User: The target is a flavin reductase like domain-containing protein from Lachnospiraceae.

Target sequence: MHTFQPLPFDLVEFNPFTKIGKEWALVTAGNKEKANTMTVSWGGVGVLWGKNVAFIFVRDSRYTKEFIDANEFFSITFLSGQYRDALNYCGSHSGRDEDKFAAAGLNLATRHNIPYVDEGNFVLLCEKMSATRITEDSFLLPEIKEKWYKDGDMHTMYVAEIIDILAR

Starting nanobody, numbered sequentially along the chain: DVQLQESGGGLVQAGGSLRLSCAASGSISELPAMGWWRQAPGKEREFVARIILLDSAELADSVKGRFTISIDSAENTLALQMNRLKPEDTAVYYCFAKYSGAYWGQGTQVTVSS

Folding the sequences together gives this model.
């Protein structure tokens, strides 16, 4: 089978420490007319507010944040190891200056006008529920602020319901 | 840029049924979510029902078992079937859709007489 199909939650096998932390993922937001993507290596999945959720962290400076903030939905796409160069590219380049999909050799796809990356094999379709900007007074371990936020470019944590899972 | 128009409201006796429709300016198959909220006089707008990705429905506890939400792809409309109506269901019913933002119709009045 070479097309995406919905996957029931009770059939999902997902280890976020490897899928996100080591394999990374692409967060994509926008619509079929205009979308942007970025590589993430931080985040997770869980249960919150009675829903199956994903959470992601996006810096103030990232172009994709503009798309995430302007839209009700985003996707998280996981790819096989053959796409590692594309993940490195999307993590180090801004779509502000170029068509990042074309530059990375990736194709935009949509499901119900929610954009995702066609080259993936496992996709979370997400509806935003909350956005919480990390602030300087949040750090109970001060070395975190020094290491990751010395320049003041903070992250926003988005919590989103996983409304569908696509697999192939 | 999605325009929504409700129809089908009216006066009905308690225990009766009514079917609301919501027409959308674009193809509803491209909208991730559509649904209904309602507002009774002097009260805040409250959730009634929504349909996600054309096949997953959520309903408020107060209407479960009485209301059904559905998509009519041929008519390009969202429908709310309301059965066993109670005076407490009296409200203006608003269609909504989500995609790049949230969009609302102008509302249709439902009045349930005792």
């Amino acid at each position: 089978m070479h097309t995406f199909q919905p996957l029931p939650f009770d059939l999902v096998e997902f280890n976020p420490f490897t899928k996100i932390g080591k394999e990374w993922a692409l967060v994509t937001a926008g619509n079929k007319e205009k979308a942007n993507t970025m590589t993430v290596s931080w985040g997770g999945v869980g249960v919150l507010w009675g829903k199956n959720v994903a959470f992601i962290f996006v810096r103030d400076s990232r172009y994709t944040k503009e798309f995430i903030d302007a839209n009700e939905f985003f996707s998280i796409t996981f790819l096989s190891g053959q796409y590692r160069d594309a993940l490195n590219y999307c993590g180090s380049h801004s779509g502000r200056d170029e068509d990042k999909f074309a530059a990375a050799g990736l194709n935009l796809a949509t499901r119900h006008n929610i954009p995702y990356v066609d080259e993936g094999n496992f996709v979370l379709l997400c509806e935003k529920m909350s956005a919480t900007r990390i602030t300087e007074d949040s750090f109970l371990l001060p070395e975190i602020k020094e290491k990751w936020y010395k320049d003041g470019d903070m992250h926003t944590m988005y919590v989103a319901e996983i409304i569908d899972i696509l697999a192939r | 840029d999605v325009q929504l128009q409700e129809s089908g409201g009216g006066l009905v006796q308690a225990g009766g049924s009514l079917r609301l429709s919501c027409a959308a300016s674009g193809s509803i198959s491209e909208l991730p979510a559509m649904g209904w909220w309602r507002q009774a006089p002097g009260k805040e707008r409250e959730f009634v029902a929504r349909i996600i990705l054309l096949d997953s429905a959520e309903l408020a506890d107060s209407v479960k078992g009485r209301f059904t939400i559905s998509i009519d792809s041929a008519e390009n409309t969202l429908a709310l079937q309301m059965n066993r109506l109670k005076p407490e269901d009296t409200a203006v019913y608003y269609c909504f859709a989500k995609y790049s933002g949230a969009y609302w119709g102008q509302g249709t009045q439902v009045t349930v007489s005792s």

Model: All structures and effects on binding described here are computed predictions, not laboratory measurements.

User: What happens if the nanobody takes P to Q at position 32, I to T at position 52 and S to D at position 100?

Model: Predicted affinity is far lower, so the parent sequence stays. In the parent, P32 in CDR1 rests on the target's F73 and I114, I52 in CDR2 on its I163, and S100 in CDR3 hydrogen bonds to its N31 and N71. The candidate has no reliable pose. Making hydrophobic contacts polar may be costly, but no single mutation can be blamed.

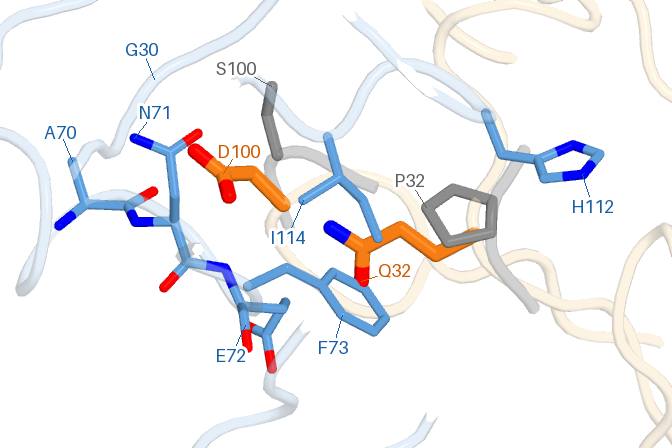
S to D at position 100 and P to Q at position 32, laid onto the parent's pose near the target's N71, F73 and I114, with old side chains gray, new ones orange and target residues blue. In every panel, a dashed line is a polar contact in that particular model; the description keeps to bonds found in a majority of the models.

User: And S to V at position 29, in CDR1?

Model: This is predicted to be harmless but no help, and is not kept. Both residues hydrogen bond to the target's H112 through the backbone, which probably makes the side chain unimportant to that contact.

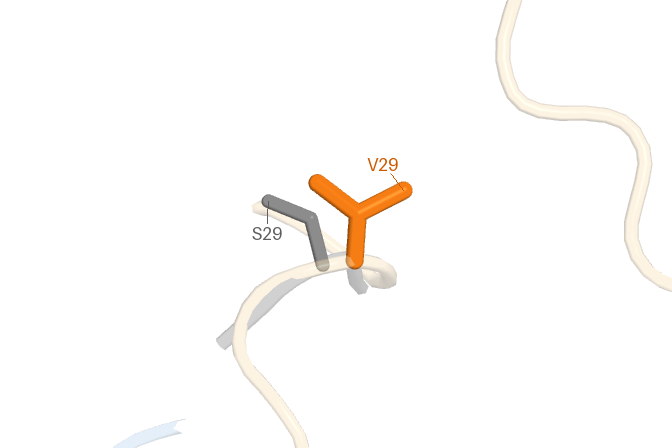
S to V at position 29, with no target residue close enough to draw.

User: What about S to Q at position 100?

Model: The candidate ranks lower and is dropped. Glutamine hydrogen bonds to the target's N31 and N71 just as serine does, so the contacts don't explain the loss. Its extra length may fit less comfortably.

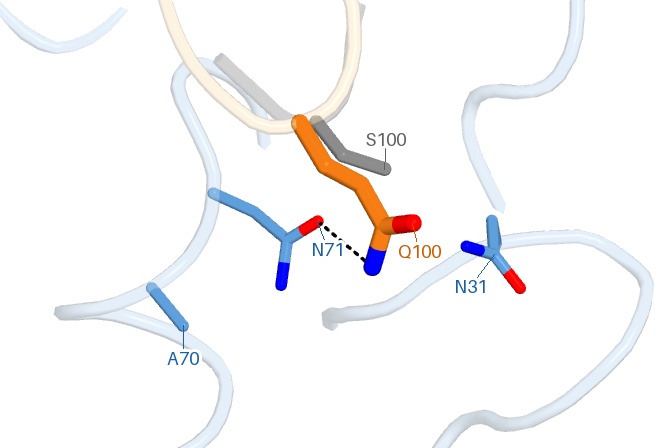
S to Q at position 100, beside the target's N31, A70 and N71.

User: How does A to V at position 33, in CDR1, fare?

Model: It is predicted to stabilize the complex and becomes part of the parent sequence. Alanine only grazes the target's F73, whereas valine packs against the ring, plausibly burying more hydrophobic surface. The nanobody's K98 also gains a salt bridge to the target's E72, and its S100 trades the N71 hydrogen bond for a backbone-to-backbone one with E72.

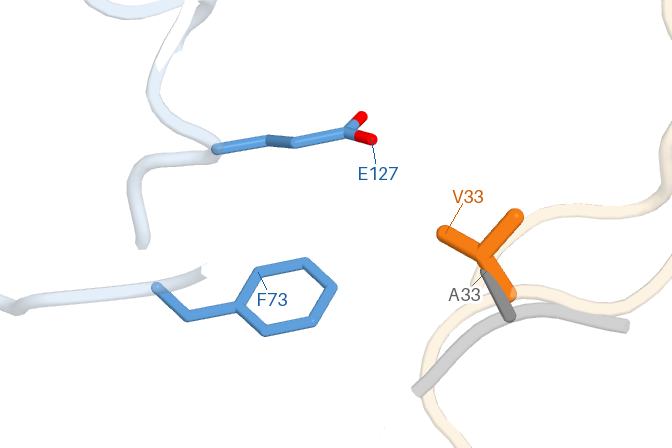
A to V at position 33, with the target's F73 and E127.

User: What does S to N at position 100 do?

Model: Predicted affinity is lower, and serine stays. The backbone hydrogen bond to the target's E72 disappears, and asparagine merely brushes N31, A70, N71 and E72. Together with the glutamine result, this suggests that the spot suits a small residue.

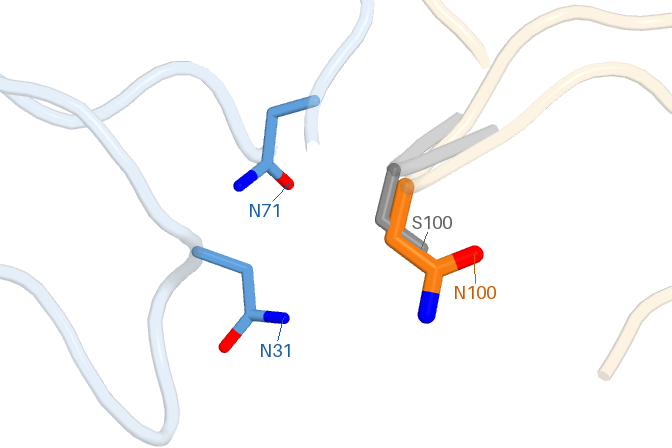
S to N at position 100, near the target's N31 and N71.

User: What about E to H at position 30 with P to L at position 32?

Model: The pair is predicted to destabilize the complex greatly and is discarded. In the parent, E30 forms a salt bridge with the target's K32, and P32 sits against its F73, H112 and I114. No dependable pose emerges for the candidate. Losing the charge or proline's rigid shape could each be responsible.

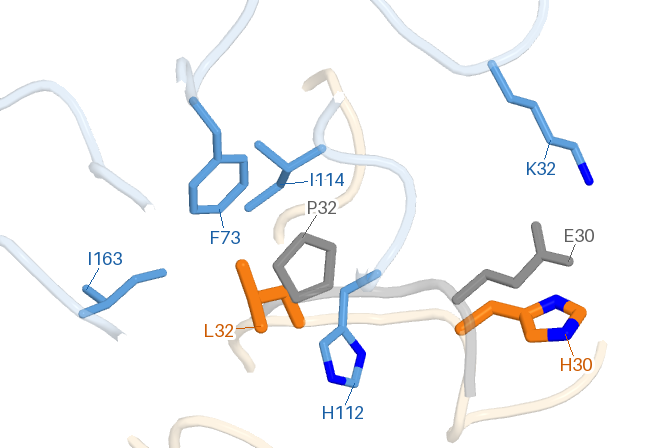
P to L at position 32 and E to H at position 30, with the target's K32, F73, H112 and I114.

User: And S to R at position 56, in CDR2?

Model: This candidate ranks higher and is the new parent sequence. Serine has no lasting contact with the target, while arginine reaches its E161 and forms a salt bridge. A positive charge near that acid seems to outweigh any repulsion from the target's nearby K51.

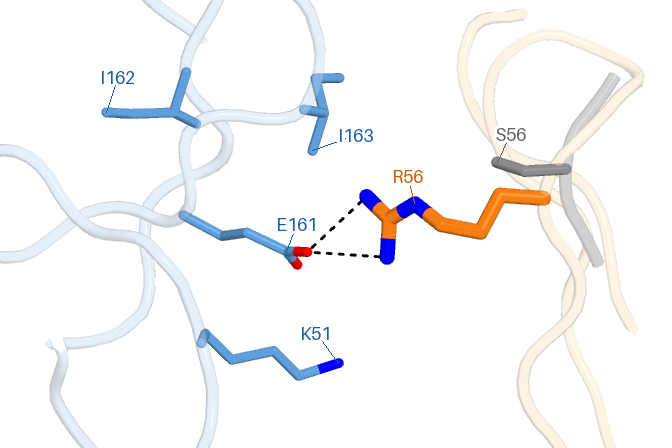
S to R at position 56, with the target's K51, E161 and I163.

User: What follows from R to M at position 56?

Model: The mutation is predicted to be harmful, so arginine remains. Methionine is long but uncharged, and it loses the salt bridge to the target's E161 without making any stable contact instead. Length alone is apparently not enough.

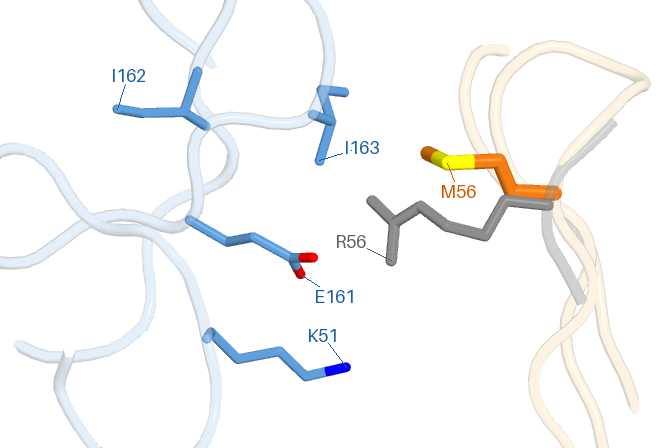
R to M at position 56, with the target's K51, E161 and I163.

User: How about S to T at position 29 with K to Y at position 98, in CDR3?

Model: The candidate ranks far lower and is set aside. Threonine preserves the backbone hydrogen bond to the target's H112. Tyrosine still lies against the target's E72 and F73 but cannot replace lysine's salt bridges to E72 and E127, and neighboring CDR3 hydrogen bonds rearrange. The lost charge is the likelier cause, although neither mutation appears alone.

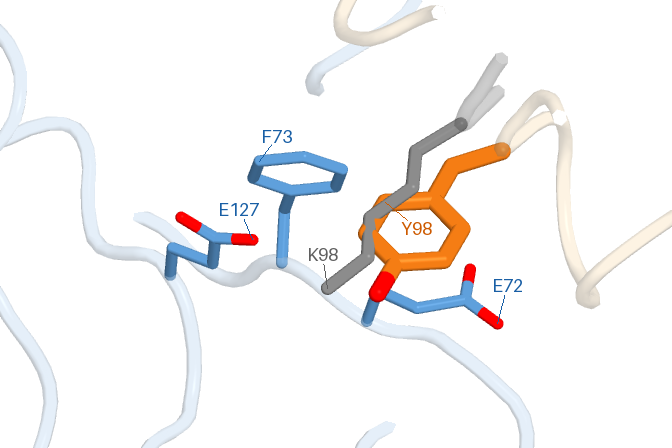
K to Y at position 98, with the target's E72, F73 and E127.

User: What does G to S at position 101, in CDR3, do?

Model: Predicted affinity is essentially unchanged, and the parent sequence stands. Glycine skims the target's E72, and serine skims A70 and E72, so the added hydroxyl seems to find no useful partner.

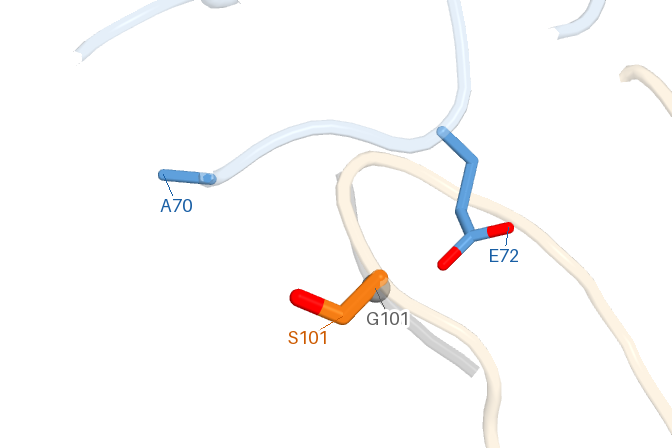
G to S at position 101, near the target's A70 and E72.

User: And E to F at position 58, in CDR2?

Model: It is predicted to destabilize the complex and is not adopted. Glutamate forms a salt bridge with the target's K51 despite lying near its like-charged E161, whereas phenylalanine hardly meets either. The nanobody's E30 also loses its salt bridge to the target's K32, and new contacts from R56 to the target's I163 apparently don't compensate. An aromatic ring seems ill suited to this charged patch.

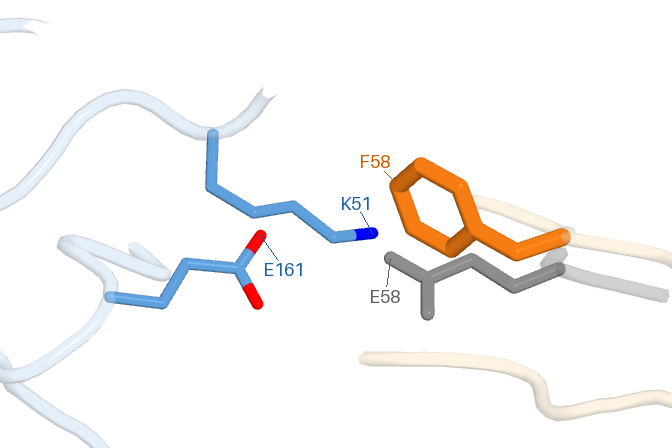
E to F at position 58, with the target's K51 and E161.

User: What about E to D at position 30, L to Q at position 54 and G to S at position 101?

Model: Together they are predicted to be helpful, and all enter the parent sequence. The contacts don't explain why. The shorter D30 loses the salt bridge to the target's K32 and only grazes its H112 and N113. Position 54 in CDR2 has no persistent contact before or after, and S101 remains peripheral. The nanobody's S29 and S100 even lose hydrogen bonds to the target's H112 and N31, respectively. The position 101 mutation was neutral alone, hinting at the others, but their effects cannot be separated.

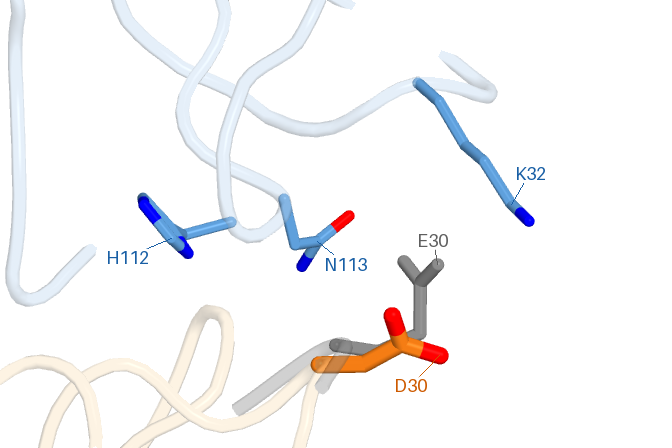
E to D at position 30, with the target's K32, H112 and N113.

User: How do S to D at position 29 and A to L at position 102, in CDR3, fare?

Model: Predicted affinity is higher, and both are carried forward. D29 restores the backbone hydrogen bond to the target's H112, while leucine, like alanine, scarcely reaches its E72. The nanobody's D30 now forms a salt bridge with the target's K32, and packs against N113 with a backbone hydrogen bond. Meanwhile, the nanobody's P32 and Y99 lose packing on the target's H112 and N113, respectively. A better seated CDR1 may explain the gain, but neither mutation can take sole credit.

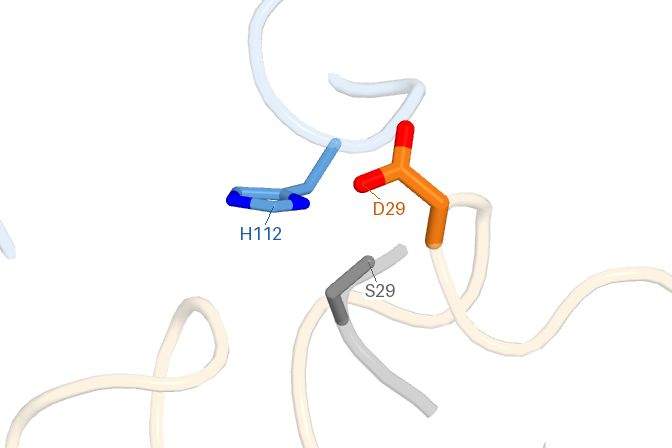
S to D at position 29, beside the target's H112.

User: And L to M at position 102?

Model: The candidate ranks about level with the parent sequence, which keeps leucine. Either side chain makes only glancing contact with the target's E72, so the swap probably changes little at the interface.

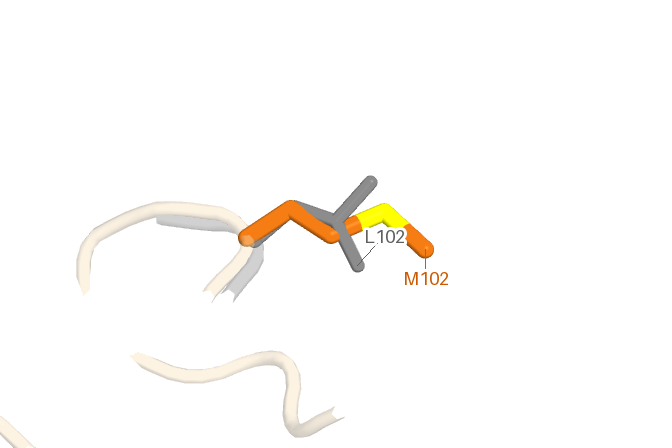
L to M at position 102, with no target residue close enough to draw.

User: What about R to K at position 56?

Model: This is predicted to be harmless, though arginine is retained. Arginine has a salt bridge to the target's E161 and a hydrogen bond to its I163 backbone, while lysine holds no steady contact. Since lysine is tolerated and uncharged serine and methionine fare worse than arginine, positive charge may matter more than these particular bonds.

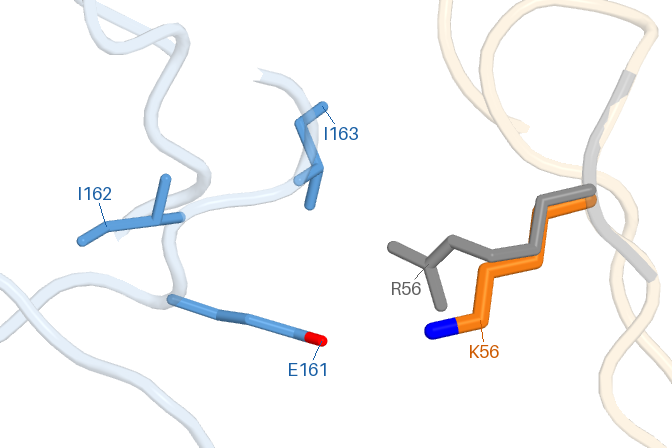
R to K at position 56, with the target's E161, I162 and I163.

User: What happens with D to Y at position 30 and V to Q at position 33?

Model: The combination is predicted to be very harmful and is rejected. Tyrosine gives up aspartate's salt bridge to the target's K32 and its hold on N113. Glutamine swaps valine's packing on the target's F73 for a hydrogen bond to E127. The nanobody's Y99 gains contact with the target's N113 but loses its backbone hydrogen bond to E72. Either mutation could account for the drop.

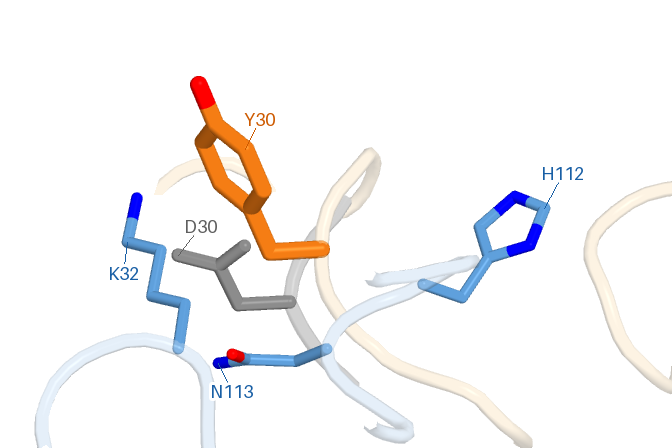
D to Y at position 30, with the target's K32, H112 and N113.

User: Which design is best overall, and what does this target want from a binder?

Model: The best design carries D29, D30, V33, Q54, R56, S101 and L102. It ranks far higher than the start, with a confidently predicted interface.

Final sequence: DVQLQESGGGLVQAGGSLRLSCAASGSIDDLPVMGWWRQAPGKEREFVARIILQDRAELADSVKGRFTISIDSAENTLALQMNRLKPEDTAVYYCFAKYSSLYWGQGTQVTVSS

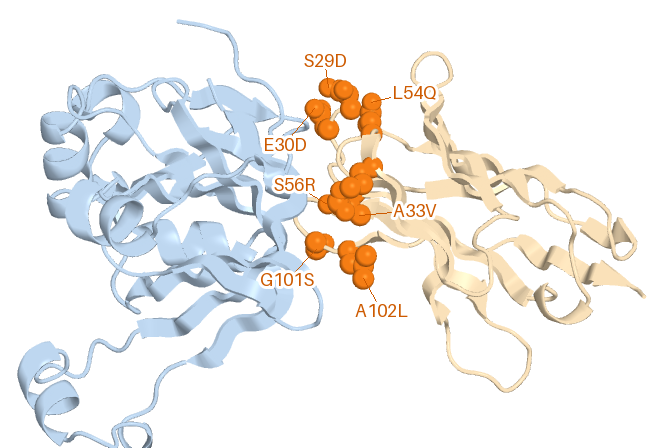
The final complex, with the target pale blue, the nanobody pale orange and side chains that differ from the start as orange spheres.

The predictions favor compact hydrophobic contacts, with the nanobody's P32 and V33 against the target's F73, and its I52 and L53 against the target's I163. Of these, only valine's benefit is isolated.

Around them, the predictions favor complementary charges: an acid at nanobody position 30 facing the target's K32, glutamate at 58 facing K51, arginine or lysine at 56 near E161, and lysine at 98 facing E72 and E127. The nanobody's R50, never mutated, pairs with the target's E127 and E161. Position 29 binds through its backbone and tolerates some variation, as do the peripheral positions 101 and 102.

The predictions argue against amides in place of S100 and against removing the charge at 56 or 58. Judging only from combined mutations, they also discourage aromatic residues at 30 or 98, replacing P32, and polar residues at 33 or 52.